Substitutions in a nanobody modelled against a bacterial twin-arginine translocation pathway signal protein

Target, a bacterial twin-arginine translocation pathway signal protein (possibly a single domain): MAGMCFTSPLAVFASREPMQALTFFHTHTGEQLQINHVPGILSVANQAKINTFLRDFRTGAIHPIDSGLLDIISAVKTRTHNDGIIEVISGYRSAETNQLLQGNSTGVAKKSLHMKGQAIDIRIRNLSTCNLRDVAANLRSGGVGYYAKSDFVHLDTGRSRTW

Starting nanobody (VHH), numbered sequentially along the chain like the target: QVQLQESGGGLVQPGGSLRLSCAASGFTFSNYDMRWYRQAPGEEREFVAFIFWLGGTTNYADSVKGRFTISRDNGKNTLYLQMNSLKPEDTAVYFCVASPNDYDDSWGQGTQVTVSS

Predicted structure:
């Protein structure tokens, strides 16, 4: 158990008012989505777009996506000055799909928040997944899991924790 | 050991058709989602098509929708890509990819498709 050696400074005073373009590419469906995002605010239209984009692509099931995921990604891109495409490996996963995949996989440990629309597995072009993991963990905005073999980072809006 | 061997590539004129095959061995083929990817010289690998392990559910890149059809024959452990109305921009090495889940990928050696006017 690594202690929480990194402590956040006083309450963050930085504004999130600047709009940021977030461009997503889904590695399984081949779909792309661009959202103009203002941290802390997700319009009804953009909520509908991200819910559809991150749907369970095997069943088509759509579930509300926690807008906090976009805030985390936006903060990472701001901190790293990265304008790369966000490659999505996994978004919402219905219970039915999750059960089927458990028979096929040995590493499906944190999928429960995927079933609540509160997790996303990504990489970001022109940003190493190691650096993505480090920056995201320093935000302390949720769970951050690093999967070096498959080359992705798990981000969620649950308790701040890393693995 | 997962083994994937693509075949059926070649040289074709614009507007022509090709059918790619991917022979799979070393795993239970029917438990794996399958995908086709392609890579043109100097470019990153690009998603082409996806098919669910039970069949039925498919997804395609926008650039190939309506022209390409992914299918599988679980009895023969074989994945297919029917490519119609081929264009010069379809020129690439095409890879078969086997995925037991969202994360783990096994790649074939690839087969060259060249569409030349």
């Amino acid at each position: 158990m690594a202690g929480m050696c990194f402590t956040s400074p006083l309450a963050v005073f930085a504004s999130r008012e600047p709009m940021q373009a977030l461009t997503f590419f889904h590695t399984h469906t081949g779909e792309q989505l661009q959202i103009n995002h203002v941290p802390g605010i997700l319009s009804v239209a953009n909520q509908a777009k991200i819910n559809t984009f991150l749907r369970d692509f095997r069943t088509g099931a759509i579930h509300p996506i926690d807008s906090g995921l976009l805030d985390i990604i936006s903060a990472v891109k701001t901190r790293t000055h990265n304008d790369g495409i966000i490659e999505v490996i996994s978004g919402y996963r219905s219970a039915e799909t999750n059960q089927l995949l458990q028979g096929n996989s040995t590493g499906v440990a944190k999928k429960s928040l995927h079933m609540k629309g509160q997790a996303i597995d990504i990489r970001i072009r022109n940003l190493s997944t190691c650096n993505l993991r480090d920056v995201a963990a320093n935000l302390r905005s949720g769970g951050v899991g690093y999967y070096a073999k498959s080359d992705f980072v798990h981000l969620d809006t649950g308790r701040s924790r890393t693995w | 050991q997962v083994q994937l061997q693509e075949s059926g590539g070649g040289l074709v004129q614009p507007g022509g058709s090709l059918r790619l095959s991917c022979a799979a061995s070393g795993f239970t083929f029917s438990n794996y989602d399958m995908r086709w990817y392609r890579q043109a010289p100097g470019e990153e690998r690009e998603f082409v098509a996806f098919i669910f392990w039970l069949g039925g559910t498919t997804n395609y890149a926008d650039s190939v929708k309506g022209r390409f059809t992914i299918s599988r024959d679980n009895g023969k452990n074989t994945l297919y890509l029917q490519m119609n109305s081929l264009k010069p921009e379809d020129t690439a090495v095409y890879f078969c990819v086997a995925s037991p889940n969202d994360y783990d990928d096994s790649w074939g050696q690839g087969t060259q498709v060249t569409v030349s006017s």

None of these binders was made or assayed, and all structures and effects on binding are computational predictions.

1. Relative to the starting nanobody, which served as the first parent, F50E was predicted to bind far more weakly. Phe50, in CDR2 of the binder, had rested against Phe57 of the target, whereas the glutamate design could not be placed on the target with confidence. A charge beside an aromatic ring probably pays for its lost water with little in return, although the model offered no dependable contacts to confirm this. The parent was kept.

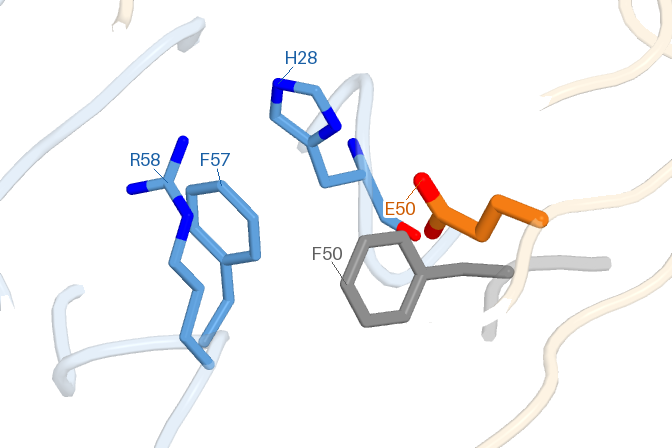
The F50E substitution near target His28, Phe57 and Arg58, with the old side chain in gray, the new one in orange and target residues in blue. Dashes in these pictures mark polar contacts in a single prediction; some don't hold up in repeat predictions, and the text doesn't count them.

2. The N59D substitution was predicted to reduce affinity for the target sharply. Asn59 of CDR2 had lain against the target's Thr29, and with aspartate there the binding mode became uncertain. The two side chains are almost the same shape, so the likely cause was the added negative charge or the loss of the amide as a hydrogen-bond donor. The change was discarded.

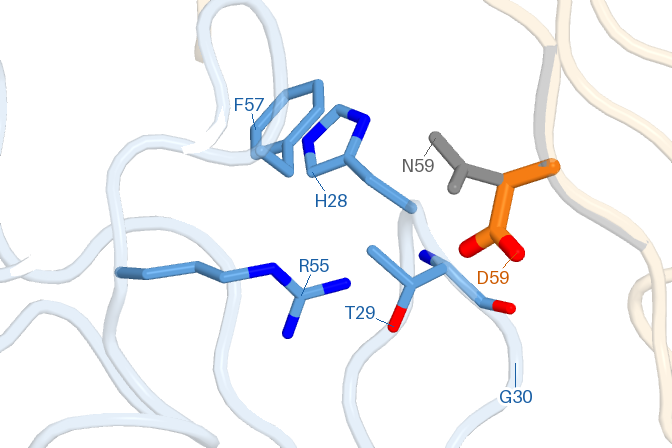
N59D, with the variant laid onto the parent's pose, near target His28, Thr29, Gly30, Arg55 and Phe57.

3. For N31Q/P100I, predicted affinity fell far below that of the parent. The binder's Asn31 in CDR1 and Pro100 in CDR3 had each made a backbone hydrogen bond to Asn104, on a helix of the target, and no reliable complex emerged once both were replaced. Such bonds depend on loop shape, which removing a rigid proline could have disturbed. However, neither substitution was examined alone, so the loss could not be assigned to either. Neither was retained.

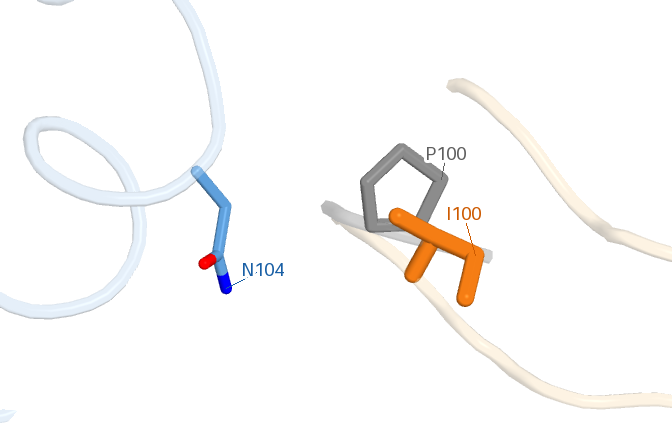
The P100I substitution and Asn104 of the target.

4. Compared with the parent, R35W was far worse in predicted binding. Arg35 of CDR1 had donated a hydrogen bond to the backbone of the target's Thr27, and the tryptophan design had no well-defined position on the target. A rigid indole presumably could not reproduce the reach and geometry of a long, flexible arginine, and may also have crowded this loop. Arg35 stayed.

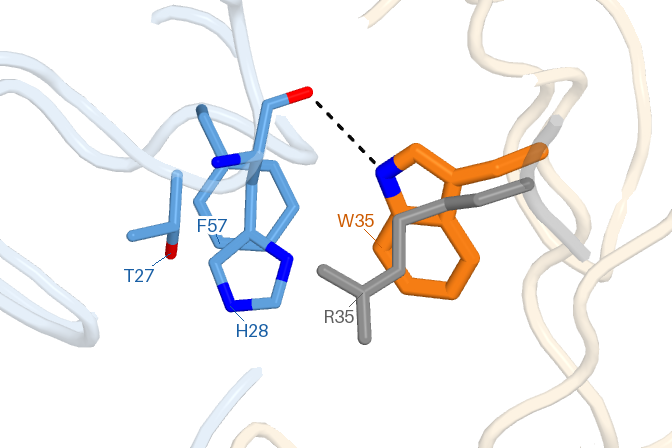
R35W beside target Thr27, His28 and Phe57.

5. The D104L substitution was expected to lower affinity. The binder's Asp104, in CDR3, had only grazed Ser150 of the target, yet leucine left the docking uncertain. So slight a contact did not explain the result; the position may simply suit a polar, solvent-facing side chain. The starting sequence remained the parent.

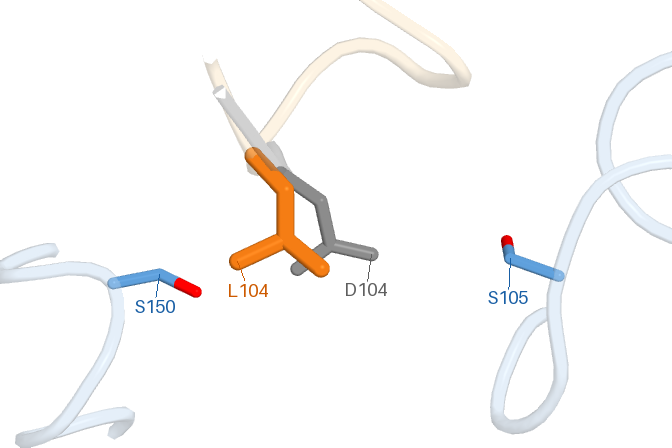
D104L with target Ser105 and Ser150.

6. With F50N/G55L, both in CDR2, predicted affinity rose far above that of the parent. Asn50 gave up the phenylalanine's contact with target Phe57 and lay lightly against His28 and Thr29. Leu55 brushed the target's Arg58 and Thr59, where glycine had made no consistent contact. The neighbouring binder residues also engaged more of the target, Phe52 meeting His28 and Phe57 and Leu54 meeting Leu100, while Tyr103 lost its contact with Ser90. Because the new side chains touched the target so lightly, the gain may have come from a better seating of the whole loop, and this design alone could not divide the credit between them. Both were carried forward in a new parent.

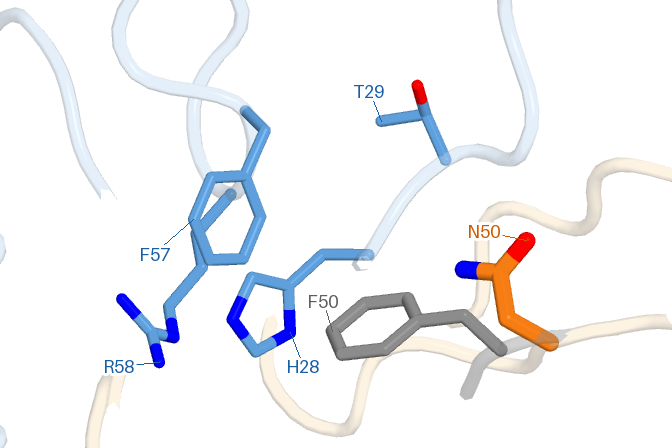
F50N among target His28, Thr29, Phe57 and Arg58.

7. Set against this parent, F52A was better in predicted binding. Phe52 of CDR2 had contacted the target's His28 and Phe57, whereas the much smaller alanine sat against Phe57 and Arg58. Around it, the binder's Asp33 gained contact with Phe57 and Asn50 with His28, and Asp102 exchanged its contact with Phe57 for one with Ile89. An unfavourable approach of framework Glu44 to the target's Glu87 also disappeared. The ring had probably been too bulky for this site, and its removal appeared to let the surrounding residues settle onto the target. Ala52 entered the parent.

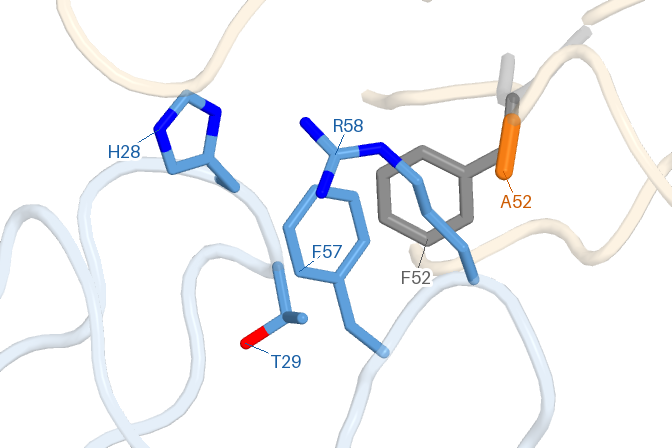
F52A with target His28, Thr29, Phe57 and Arg58.

8. The W53V substitution was predicted to enhance affinity. Trp53 of CDR2 had leaned on the target's Leu100, and valine kept that contact while adding one with Arg58. A compact, branched hydrocarbon seemed to fit between the leucine and the arginine better than a broad indole did. The gain came even though the binder's Phe47 lost contact with Phe25 and its Tyr103 lost hydrogen bonds to Arg93 and Asp121, which suggested that these interactions were dispensable. This design became the parent.

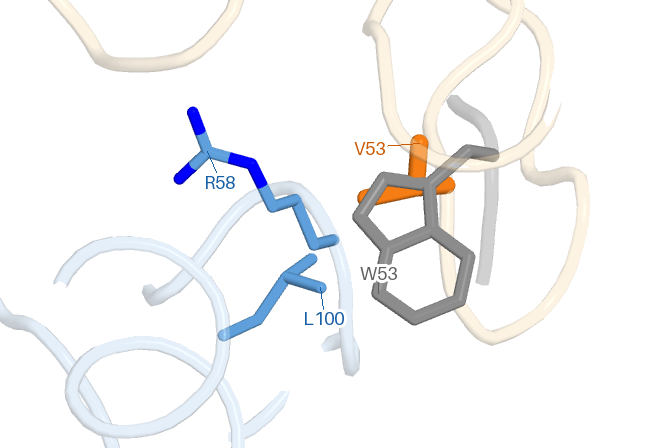
W53V alongside target Arg58 and Leu100.

9. For D102A, modelled affinity was diminished relative to the parent. Asp102 of CDR3 had formed salt bridges with the target's Arg58 and Arg93, a hydrogen bond with Ser90 and a backbone hydrogen bond with His28, besides fitting against Ile89 and Ser90. Alanine made only glancing contact with Ile89, Arg93, Asp121 and Phe152, and the adjacent binder residue Asn101 lost its hydrogen bond to Ser105. New contacts from the binder's Phe47 to Phe25, and from Tyr103 to Gly107 and Tyr147, did not compensate. This positively charged part of the target evidently favoured a carboxylate, and Asp102 was kept.

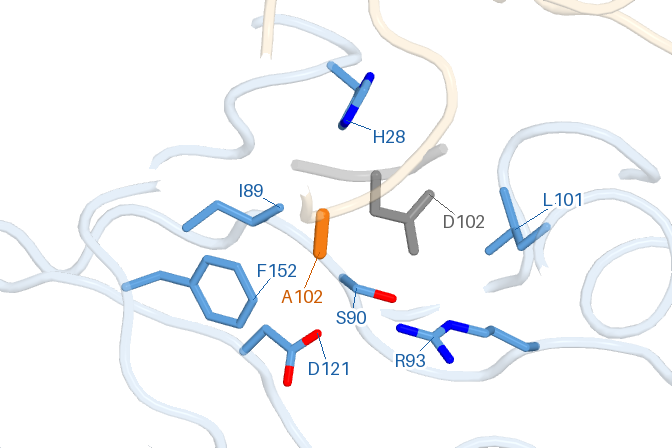
D102A surrounded by target His28, Ile89, Ser90, Arg93, Leu101, Asp121 and Phe152.

10. In comparison with the parent, D33Q was predicted to be a weaker binder. Asp33 of CDR1 had touched the target's Phe57 and Arg58 and formed a salt bridge with the latter; glutamine retained only the contact with Phe57. The binder's Tyr103 picked up contacts with Ser90 and Asp121, including a hydrogen bond to the aspartate, without making up the difference. Together with the preceding design, this suggested that Arg58 was best served by acidic partners from both CDR1 and CDR3. The parent was unchanged.

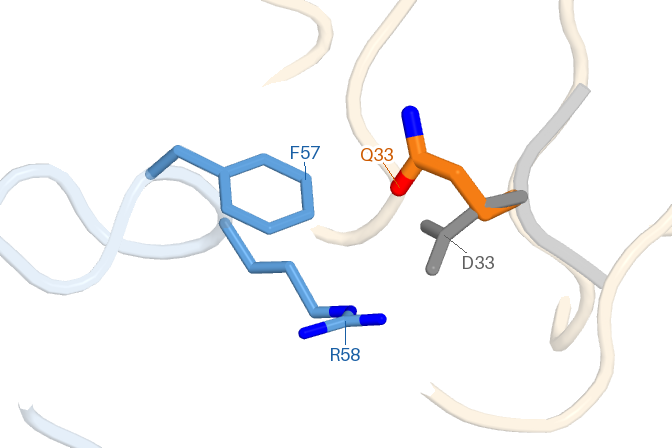
D33Q next to target Phe57 and Arg58.

11. The L54D substitution caused a large reduction in computed affinity. Leu54 of CDR2 had covered Glu96 and Leu100 on the target helix, but aspartate made no lasting contact. It offered little nonpolar surface to Leu100 and was probably repelled by Glu96. The disturbance extended to CDR1, where Asp33 no longer lay snugly against Phe57 and Arg58, nor Arg35 against His28. The binder's Tyr103 regained its hydrogen bonds to Arg93 and Asp121, but these did not rescue the design, and Leu54 was retained.

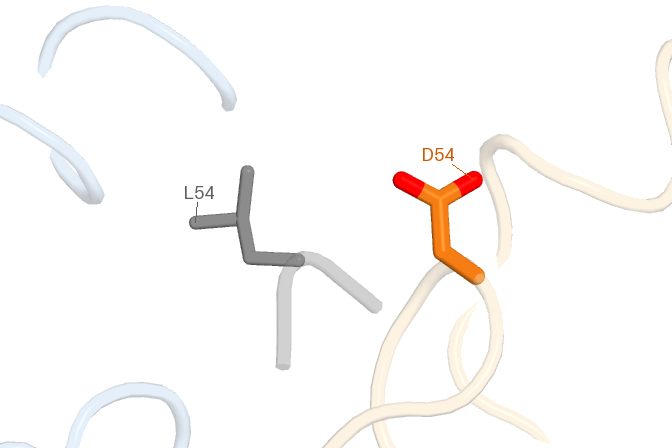
L54D, with the parent laid onto the variant's pose and no target residue near enough to be drawn.

12. With N50F, which restored the original CDR2 residue, predicted affinity declined from that of the parent. By this stage Asn50 both rested on the target's His28 and hydrogen-bonded to its backbone. Phenylalanine contacted His28, Thr29 and Phe57 but could not make that bond, and the binder's Asp33 lost contact with Phe57. The design was weaker despite a new contact from Leu54 to Arg58 and new hydrogen bonds from Leu55 and Asn59 to the backbones of Arg58 and Thr29, respectively. The reversion thus isolated a benefit of Asn50 in this background, and it was kept. Since glutamate had fared poorly here in the starting nanobody, the preference seemed to be for a small, neutral hydrogen-bonding group rather than for polarity as such.

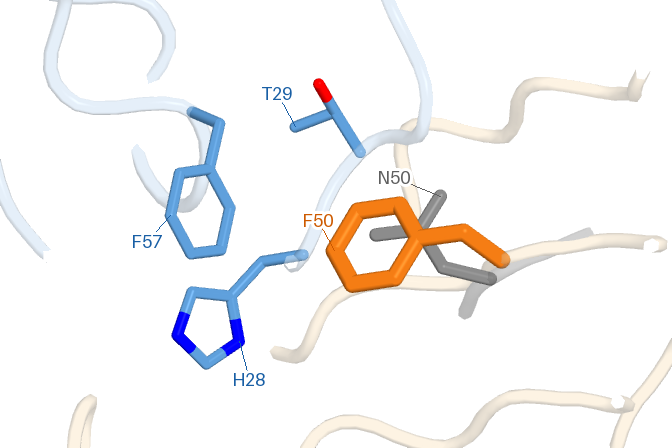
N50F against target His28, Thr29 and Phe57.

13. Relative to the parent, L55I/D104E was about equivalent in predicted binding. In CDR2, Ile55 preserved the leucine's contact with target Thr59 and added a main-chain hydrogen bond with Arg58. In CDR3, Glu104 skimmed the target's Ser105 where aspartate had skimmed Ser150. The binder's Leu54 also reached Arg58, and Tyr103 gained contact with Ser90 and a hydrogen bond to Arg93, with no net benefit. Both substitutions conserved side-chain character, which probably explained the tolerance, although opposing effects could not be excluded. Neither was adopted.

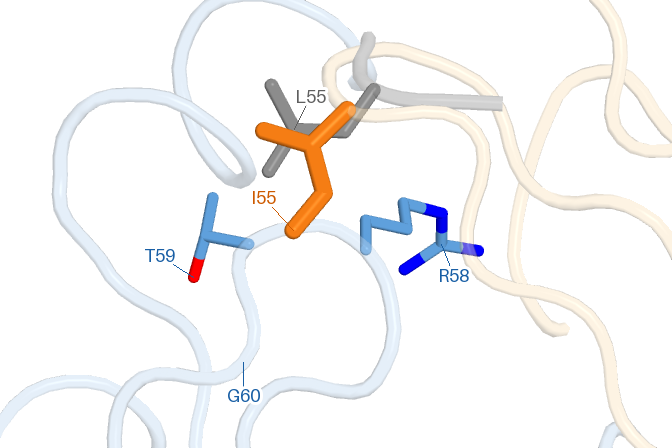
L55I near target Arg58, Thr59 and Gly60.

14. The Y103S substitution was roughly neutral with respect to predicted affinity. Tyr103 of CDR3 had lain against the target's Ser150 and Phe152, and serine kept the contact with Phe152 alone. The ring therefore seemed to contribute little in this parent, in keeping with the way its contacts had come and gone in earlier designs without tracking the outcome. With no gain from the change, tyrosine remained.

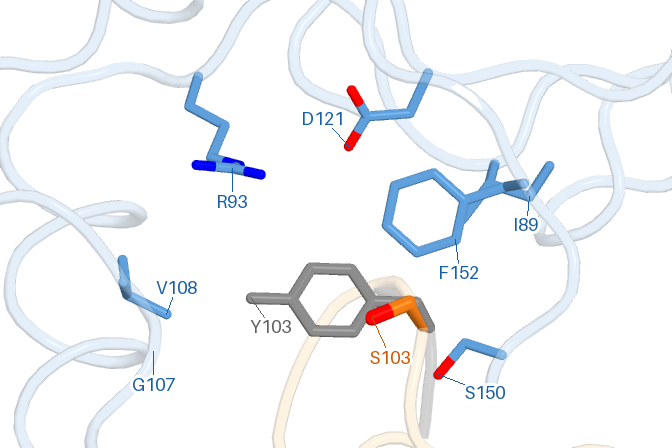
Y103S amid target Ile89, Arg93, Gly107, Val108, Asp121, Ser150 and Phe152.

15. For A52Y, predicted affinity was greatly diminished versus the parent. Tyrosine at this CDR2 position touched the same target residues as alanine, Phe57 and Arg58, but its neighbours suffered. The binder's Asp33 lost its close fit against both residues, and Arg35 lost its hydrogen bond to the Thr27 backbone. New contacts from Leu54 to Thr97 and from Asp102 to Phe57 did not offset this. As with phenylalanine earlier, an aromatic ring here appeared to hold CDR1 away from its best fit. Ala52 was kept.

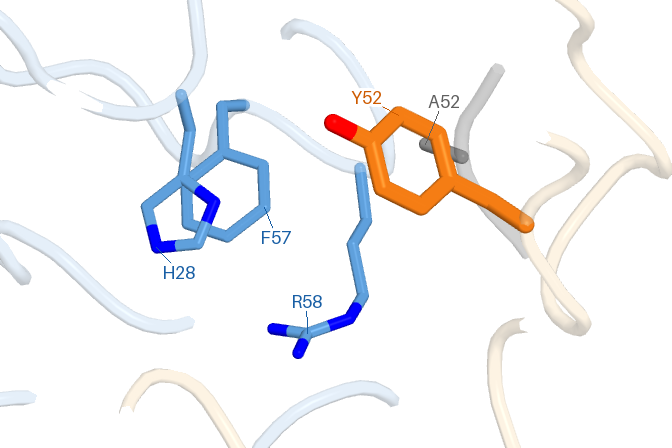
A52Y with target His28, Phe57 and Arg58.

The best design overall was the eighth, which carried F50N/F52A/W53V/G55L, all in CDR2. It was predicted to bind far better than the starting nanobody, and its interface was modelled with confidence.

Final nanobody: QVQLQESGGGLVQPGGSLRLSCAASGFTFSNYDMRWYRQAPGEEREFVANIAVLLGTTNYADSVKGRFTISRDNGKNTLYLQMNSLKPEDTAVYFCVASPNDYDDSWGQGTQVTVSS

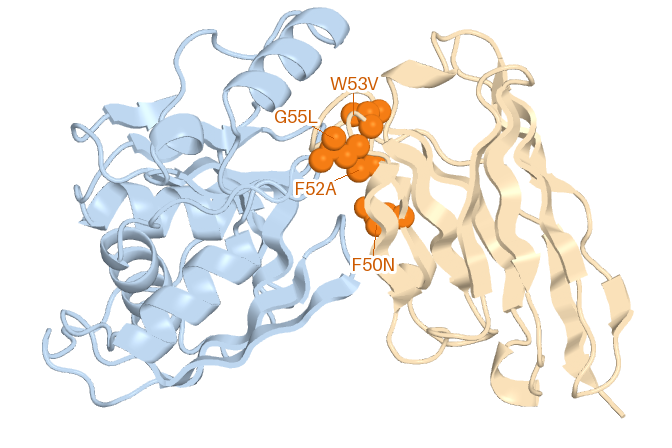
The final complex, with the target in pale blue, the binder in pale orange and the side chains that differ from the start as orange spheres.

Taken together, the predictions favoured a binder that met the target's arginines with acidic side chains: Asp33 against Arg58, and Asp102 against both Arg58 and Arg93. Along the target segment from Thr27 to Gly30, they favoured neutral or basic hydrogen-bonding residues, with Arg35 bonded to the Thr27 backbone, Asn50 bonded to the His28 backbone and Asn59 resting on Thr29. Framework residues Tyr37 and Phe47 also contacted this segment, and Asn31 and Pro100 made backbone bonds to the target's Asn104, but none of these was varied on its own.

In the rest of CDR2, the models preferred aliphatic side chains of suitable size: alanine at 52 against Phe57 and Arg58, valine at 53 against Arg58 and Leu100, and leucine at 54 against the helix at Glu96 and Leu100. Leucine or isoleucine appeared acceptable at 55, beside Thr59, although their separate contribution was not established. Binder position 103 tolerated serine, and position 104 appeared to suit either acidic residue. The predictions argued against bulky aromatics at binder positions 35, 50, 52 and 53, negative charge at 50, 54 and 59, leucine at 104, the combined N31Q/P100I change, and removal of the carboxylate at either 33 or 102.